The starting design is a 124-residue nanobody that sits against a largely helical face of the addiction module antidote protein from Helicobacter pylori. All structures and binding changes here are predicted by computation, not observed in experiments.

Target sequence: MKPIKLKQLDTKVAYYLTTKEEILLYLNELIQKEKTDEFCTALYQLVKSKGFDNIAKETTLNRDYIYREFKIKKNPCIKTFFLVLNSLGFQLRLNETNRFVLV

Starting nanobody: QVQLQESGGGLVQPGGSLRLSCAASGFTEKLYKQSWVRQAPGEGREWVSDILSVGGITFYADSVKGRFTIARDNVKNTLYLLMDSLKSDDTAVYYCARIGLRSYSGGGDDYQHWGQGTQVTVSS

Folding the sequences together gives this model.
């Protein structure tokens, strides 16, 4: 599988990930840390790597719209967000979280 | 049986440097997150830094960004925290912690394993 380049926004350090499990770990960490701008950027980088033609075919979204919403604005509407996420082969699930009180 | 053991704490002057180590043994999962978490006297635990087993991806709390470096030696199965430009606010017990990614992907946000901690004291 071709390595996928994911670049952190705040450090500018690039990472090369080769498996779906590695990518999923990174994406889930971004969600947990509430790094929403980075998450949108990572999704854009994945779309770019998978190919815009494939994503456009599955979602009916065009390249310029995806670029603007994910790379530039980093604030896609939730419908667009799920369309792109699902086209990349990922699914979002809600789980209960535990709250800790330090004792 | 799995184990995490911190070492390398001590007393340093402000502006000084220190390297913490965390040796891991008995772990079999290839995909995991390891972290440094600190606790100052009378305060709650404060997250410091993470490293993912995948790609060596790192994250830092704003309070330590630019001063601390997290790293792993995968051969020795040892996590490090390089601390530079130390301040009195960095005085704390430093713990290493670890969670396997299967548990992490299942929605848990708790560390499964903790070390015993190592004391860092920055004295003016």
């Amino acid at each position: 599988m071709k390595p996928i380049k994911l670049k952190q926004l705040d450090t500018k350090v690039a990472y090369y990930l080769t498996t779906k499990e590695e990518i999923l770990l990174y994406l889930n960490e971004l969600i947990q840390k509430e790094k929403t701008d980075e998450f949108c950027t990572a999704l854009y980088q994945l779309v770019k790597s998978k190919g815009f033609d494939n994503i456009a075919k599955e979602t009916t979204l065009n390249r310029d719209y995806i670029y603007r919403e994910f790379k530039i604005k980093k604030n896609p509407c939730i419908k667009t967000f799920f369309l792109v996420l699902n086209s990349l082969g990922f699914q979002l699930r809600l789980n209960e979280t535990n709250r800790f009180v330090l004792v | 049986q799995v184990q995490l053991q911190e070492s390398g704490g001590g007393l340093v002057q402000p502006g000084g440097s220190l390297r913490l180590s965390c040796a891991a043994s008995g772990f079999t999962e290839k995909l995991y997150k390891q972290s440094w978490v600190r606790q100052a006297p009378g305060e709650g635990r404060e997250w410091v830094s993470d490293i993912l087993s995948v790609g060596g991806i790192t994250f830092y709390a704003d309070s330590v960004k630019g001063r601390f470096t997290i790293a792993r030696d995968n051969v020795k199965n040892t996590l490090y925290l390089l601390m530079d430009s130390l301040k009195s606010d960095d005085t704390a017990v430093y713990y290493c912690a670890r969670i396997g990614l299967r548990s992490y992907s299942g929605g848990g946000d708790d560390y499964q394993h903790w070390g015993q901690g190592t004391q860092v004291t920055v004295s003016s």

Numbering runs sequentially along each chain, not by an antibody scheme. In the binder's CDR2, Leu52, Val54, Ile57 and Phe59 cover a patch that includes target Tyr15, Leu17, Leu25, Tyr26 and Leu30. From CDR3, Leu101 and Tyr104 also meet target Leu25. Salt bridges join binder Lys33 to target Glu29, binder Asp50 to target Lys33, and binder Lys65 to target Asp10. Every replacement is made in the binder.

Design 1 makes the replacement Asp50→Glu in CDR2, where the aspartate pairs with target Lys33 but lies near the like charge of target Glu29. Is this variant predicted to be the better binder?

Prediction: No, comparable. Glutamate keeps both the salt bridge and the acidic neighbour, so its extra length probably leaves the balance unchanged. The starting design stays.

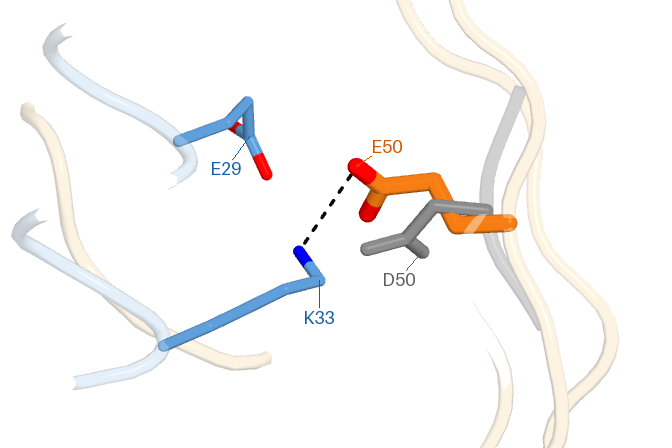
Asp50→Glu beside target Glu29 and Lys33, with the old side chain gray, the new one orange and target residues blue. Only one of the repeated predictions is pictured each time, with dashes for its possible hydrogen bonds; the discussion ignores those that don't recur across predictions.

Design 2 is Gly56→Pro + Phe59→Arg + Tyr104→Trp. In CDR2, Gly56 grazes target Tyr15, and Phe59 nestles among target Tyr26, Glu29, Leu30, Lys33 and Lys35. Tyr104 rests on target Leu25, Asn28 and Gln32, and hydrogen-bonds to Glu29 and Gln32. Is affinity likely to be gained or lost?

Prediction: Likely lost, by a wide margin, so the starting design stays. No reliable bound arrangement emerges. Putting a charge in place of Phe59, near two target lysines, is a plausible cause, though the other replacements may contribute.

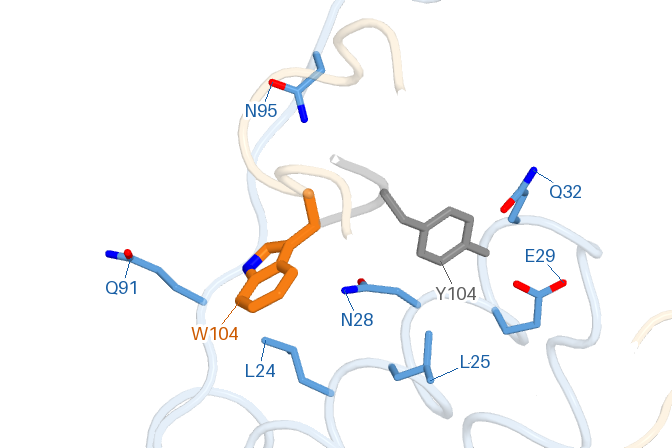
Tyr104→Trp laid onto the earlier pose, near target Leu25, Asn28, Glu29 and Gln32.

Design 3 alters CDR3 with Leu101→Val + Tyr104→Thr + Gly106→Thr. Leu101 touches target Leu25, Tyr104 lies along the target helix from Leu25 to Gln32, and Gly106 brushes target Asn95. Is it expected to bind worse than the best design so far?

Prediction: No, about equally, and it is not adopted. Val101 still meets target Leu25, but neither threonine makes lasting contact. The binder shifts, parting its Ile57 from target Leu17 and its Phe59 from target Tyr26. The contacts do not explain why this costs so little.

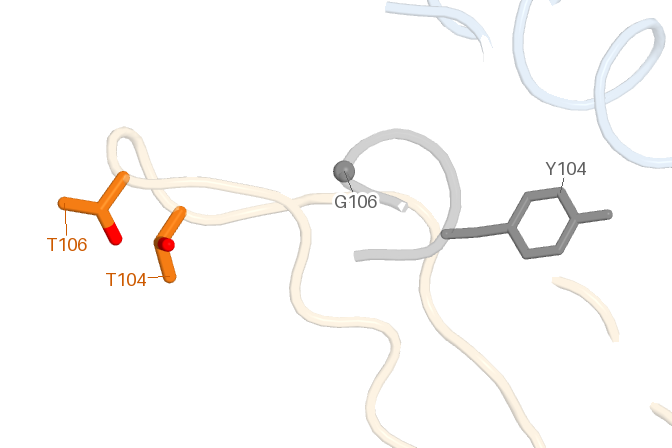
Tyr104→Thr + Gly106→Thr, with the old binder laid onto the new pose and no target residue close enough to draw.

Design 4 carries Asp110→Ala, at a CDR3 position with no stable target contact. Does it help or hurt predicted binding?

Prediction: Neither. Alanine makes no stable contact either, which suggests that this charge matters little. Asp110 is retained.

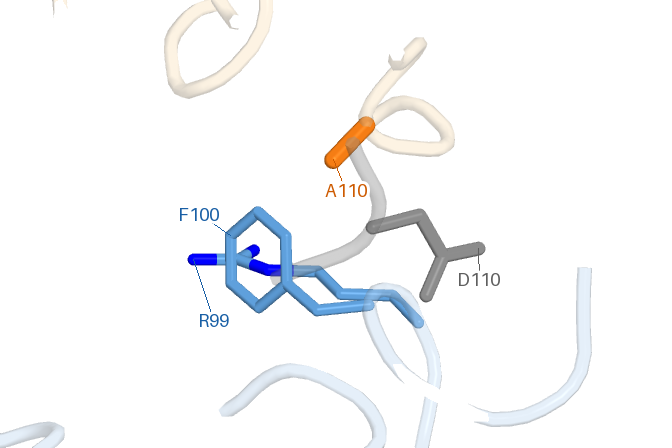
Asp110→Ala with target Arg99 and Phe100, the old binder laid onto the new pose.

Design 5 combines Phe59→Tyr + Leu101→Thr + Tyr104→Phe. Phe59 occupies the site around target Tyr26 and Leu30, Leu101 leans on target Leu25, and Tyr104 hydrogen-bonds to target Glu29 and Gln32. Is the interaction likely to be reinforced?

Prediction: No, likely undermined severely, and the set is dropped. The binder cannot be placed with confidence. Design 3 tolerates other replacements at 101 and 104, so suspicion falls on the hydroxyl added at 59, although it is not tested alone.

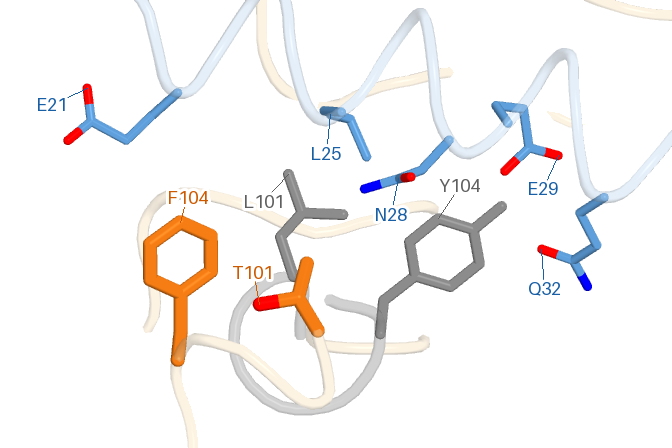
Tyr104→Phe + Leu101→Thr laid onto the earlier pose, with target Glu21, Leu25, Asn28, Glu29 and Gln32.

Design 6 is Lys33→Asp in CDR1. This lysine lies against target Glu29 and forms a salt bridge with it, close to the target's own Lys33. Is the variant predicted to bind better?

Prediction: No, far worse, with no dependable pose. Reversing the charge probably turns attraction to target Glu29 into repulsion, which the nearby target lysine apparently cannot offset. Binder Lys33 stays.

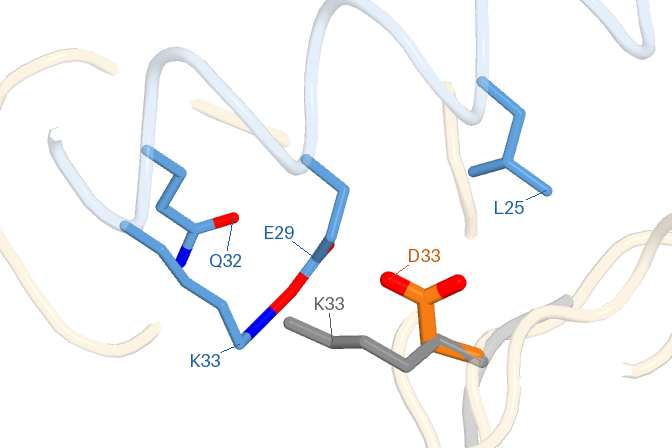
Lys33→Asp laid onto the earlier pose, facing target Leu25, Glu29, Gln32 and Lys33.

Design 7 introduces Gly55→Ala in CDR2, where glycine only just reaches target Tyr15. Is it likely to gain or lose affinity?

Prediction: Likely to gain. Alanine packs against target Tyr15, and its methyl group probably buries a little more of that residue's nonpolar surface. This becomes the best design so far, and Ala55 is carried forward.

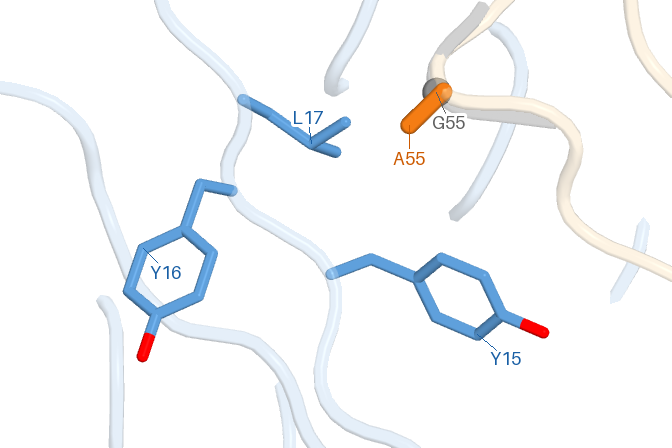
Gly55→Ala next to target Tyr15, Tyr16 and Leu17.

Design 8 adds Val54→His + Ile57→Phe + Asp109→Leu. In design 7, Val54 contacts target Glu22 and Leu25, Ile57 contacts target Tyr15 and Tyr26, and Asp109 in CDR3 has no regular partner. Is modelled binding worse than in the best design so far?

Prediction: Yes, much worse, and design 7 stands. No convincing complex forms. Two rings may overcrowd the space that suits the branched CDR2 side chains, but the three effects cannot be separated.

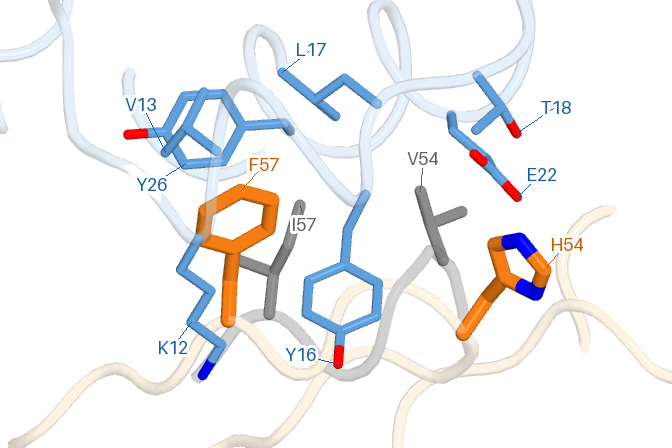
Ile57→Phe + Val54→His near target Tyr16, Leu17, Glu22 and Tyr26.

Design 9 is Gln34→Asp + Thr58→Val + Arg102→Ser. Thr58 in CDR2 makes a backbone hydrogen bond to target Gln8, while Gln34 in CDR1 and Arg102 in CDR3 have no persistent contacts. Does the set help or hurt computed binding?

Prediction: It helps, and all three replacements are kept. Val58 makes backbone hydrogen bonds to both Gln8 and Tyr15 of the target, while Asp34 and Ser102 remain unengaged. Binder Tyr32 now rests on target Leu25 and Glu29 and hydrogen-bonds to the latter, while binder Leu31 leaves target Glu21. Valine's preference for an extended backbone may suit the neighbouring target strands, but no single replacement can be credited.

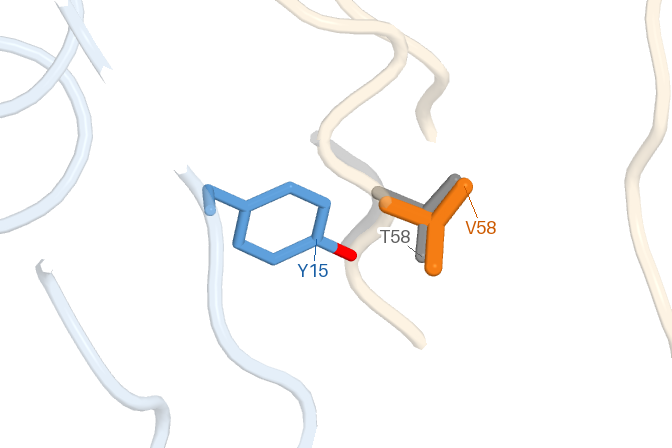
Thr58→Val beside target Tyr15.

Design 10 applies Val54→Ala to design 9, whose valine touches target Leu17, Glu22 and Leu25. Is this likely to reinforce the interaction?

Prediction: No, it is likely left as is. Alanine keeps target Glu22 and Leu25 but loses Leu17, and binder Tyr32 no longer packs against target Glu29. Valine's extra bulk appears dispensable. Design 9 remains the best design so far.

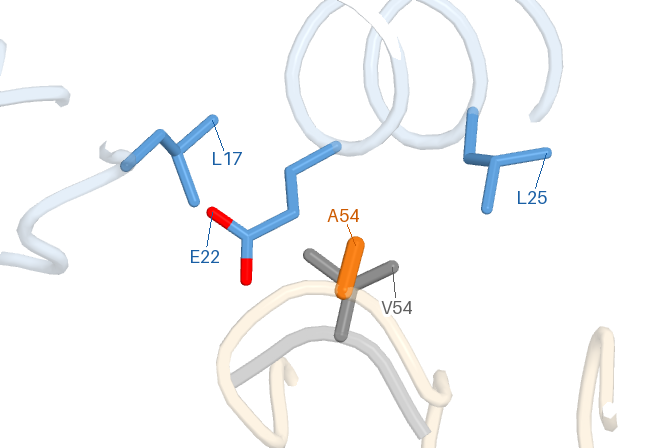
Val54→Ala with target Leu17, Glu22 and Leu25.

Design 11 joins Lys33→Met + Val54→Trp + Gly106→Ala. Binder Lys33 pairs with target Glu29, Val54 sits on target Leu17, Glu22 and Leu25, and Gly106 skims target Arg99, Phe100 and Val101. Is this predicted to be the better binder?

Prediction: No, far worse, and it is discarded. The nanobody docks differently, with Met33 on target Leu9 and Ala106 just reaching target Asp10. Trp54 lies against target Tyr16, Leu17 and Glu22 and hydrogen-bonds to the Tyr16 backbone. The lost salt bridge and added bulk may both disfavour the earlier arrangement.

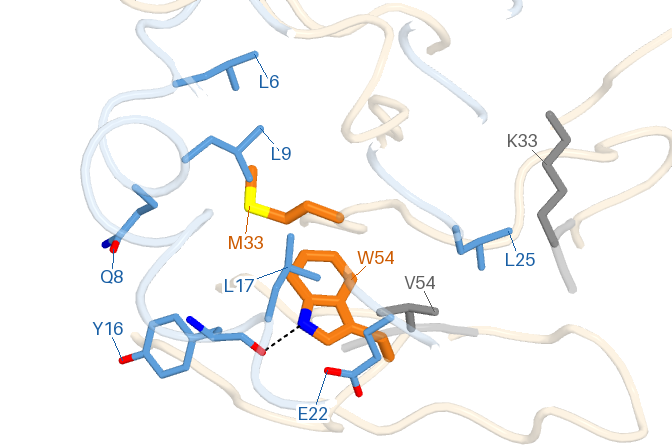
Val54→Trp + Lys33→Met among target Leu9, Tyr16, Leu17 and Glu22.

Design 12 is Leu52→Lys + Gly106→Leu + Gly107→Glu. Leu52 in CDR2 lies against target Glu29, and both CDR3 glycines lightly touch the target around Arg99 and Val101. Is affinity likely to rise or fall?

Prediction: Likely to fall sharply, so design 9 stands. No trustworthy pose is found. Lysine could in principle pair with target Glu29, but burying its charge may be costly, and the loop may need its glycines' flexibility.

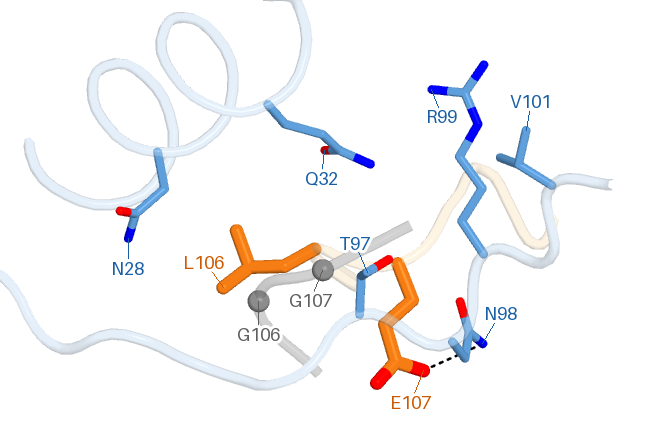
Gly106→Leu + Gly107→Glu near target Asn28, Gln32, Arg99 and Val101.

Design 13 brings Tyr32→Leu + Asp50→Gln + Val54→Leu. Tyr32 in CDR1 covers target Leu25 and hydrogen-bonds to target Glu29, Asp50 pairs with target Lys33, and Val54 meets target Leu17, Glu22 and Leu25. Is it expected to bind worse than the best design so far?

Prediction: Yes, far worse, and it is set aside. The binder finds no well-defined position. Leucine cannot make tyrosine's side-chain hydrogen bonds and glutamine cannot form a salt bridge, so lost polar contacts are a plausible cause, as is crowding at 54.

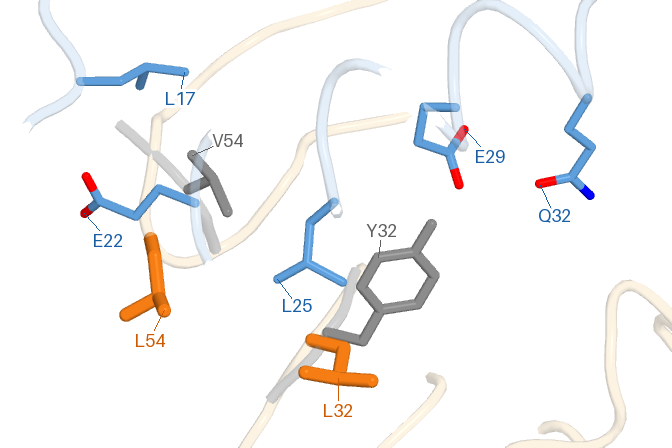
Val54→Leu + Tyr32→Leu laid onto the earlier pose, with target Leu17, Glu22, Leu25, Glu29 and Gln32.

Design 14 makes Asp109→Gly in CDR3, where the aspartate now grazes target Gln32. Does it help or hurt predicted binding?

Prediction: Neither. Glycine brushes target Arg99, and binder Tyr104 gains a hydrogen bond to target Asn28 without evident benefit. Position 109 seems peripheral, and design 9 is retained.

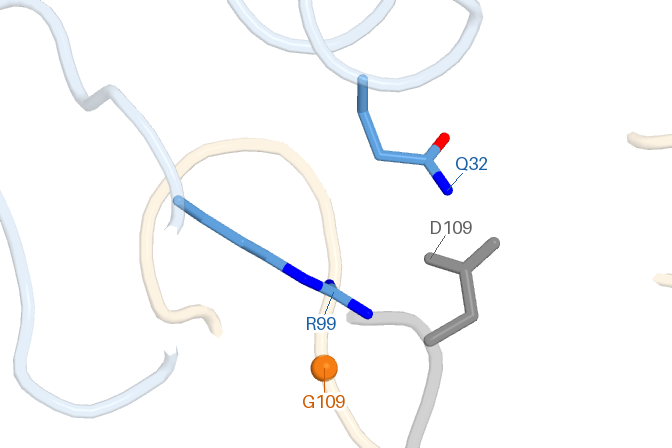
Asp109→Gly with target Gln32 and Arg99.

Design 15 combines Glu29→Ser + Val54→Ala + Ile99→Ser. The binder's own Glu29 in CDR1 and Ile99 in CDR3 make no sustained target contact, while Val54 touches target Leu17, Glu22 and Leu25. Is the interaction likely to be reinforced?

Prediction: Yes, likely reinforced, and all three are carried forward. Neither serine engages the target, and Ala54 keeps only target Glu22. Binder Leu31 settles on target Glu21 and Glu22, binder Lys33 gains a hydrogen bond to target Gln32, and binder Tyr32 loses its contacts. Since Val54→Ala alone is neutral, the gain probably needs at least one serine, perhaps to let CDR1 resettle or to reduce negative charge facing an acidic helix.

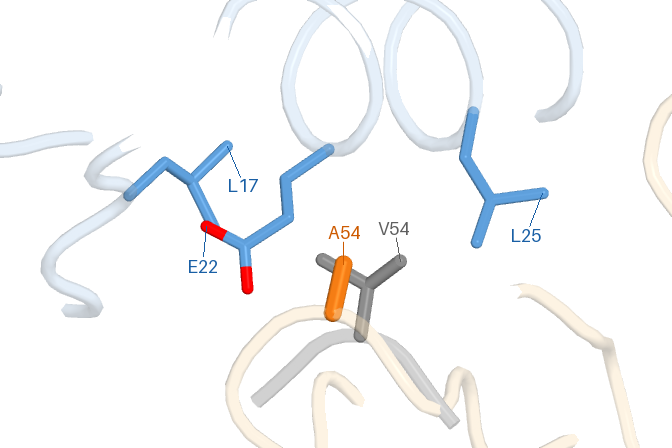
Val54→Ala in this combination, beside target Leu17, Glu22 and Leu25.

Design 16 carries Ala55→Pro in CDR2, where alanine rests on target Tyr15. Is it predicted to bind better than design 15?

Prediction: No, worse, so Ala55 stays. Proline touches both Tyr15 and Leu17 of the target, so lost contact is not the explanation. Its ring restricts the backbone and removes an amide hydrogen, which may strain the loop.

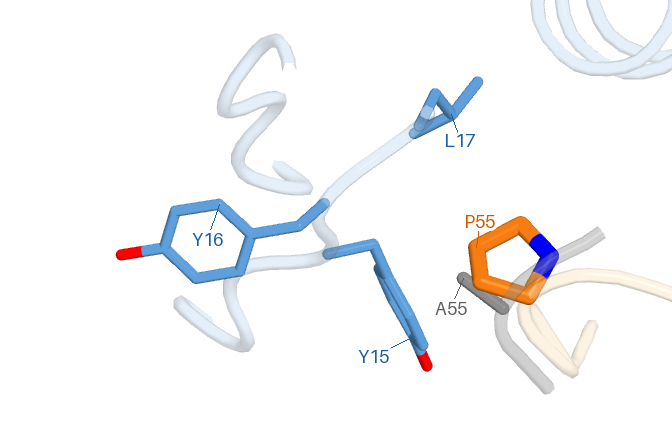
Ala55→Pro against target Tyr15, Tyr16 and Leu17.

Design 15 is the best overall. It is predicted to bind far better than the start, with moderate confidence in the modelled interface. It carries Glu29→Ser + Gln34→Asp + Val54→Ala + Gly55→Ala + Thr58→Val + Ile99→Ser + Arg102→Ser.

Final sequence: QVQLQESGGGLVQPGGSLRLSCAASGFTSKLYKDSWVRQAPGEGREWVSDILSAAGIVFYADSVKGRFTIARDNVKNTLYLLMDSLKSDDTAVYYCARSGLSSYSGGGDDYQHWGQGTQVTVSS

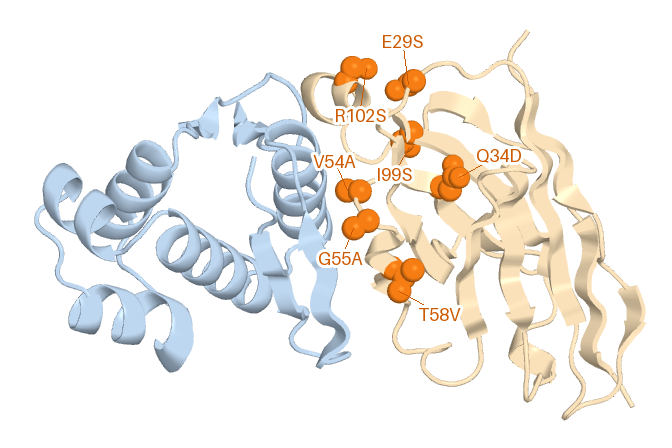
The final complex, with the target pale blue, the binder pale orange and side chains that differ from the start as orange spheres.

The predictions favor a binder that covers this target's nonpolar patch with a closely fitting CDR2. Leu52 lies on target Leu25, Tyr26 and Glu29, Ile57 on target Tyr15, Leu17 and Tyr26, and Phe59 in the site around target Tyr26 and Leu30. Position 54 suits alanine or valine, and position 58 supplies a backbone hydrogen bond to target Gln8. Alanine at 55, against target Tyr15, is the only improvement traced to a single replacement.

Around this patch they favor complementary charges: binder Lys33 for target Glu29, an acidic residue at 50 for target Lys33, and framework Lys65 for target Asp10. Binder Leu31, Trp47, Leu101 and Tyr104 add packing, although the last two can be made smaller together, and Leu31, Trp47 and Lys65 are never varied. The binder's charges at 109 and 110 appear optional.

The clearest things to avoid in the binder are a charge reversal at 33 and proline at 55. On the weaker evidence of combined replacements, the predictions also argue against bulkier residues at 54 and 57, charged or more polar ones at 52 and 59, and removal of the charge at 33 or 50.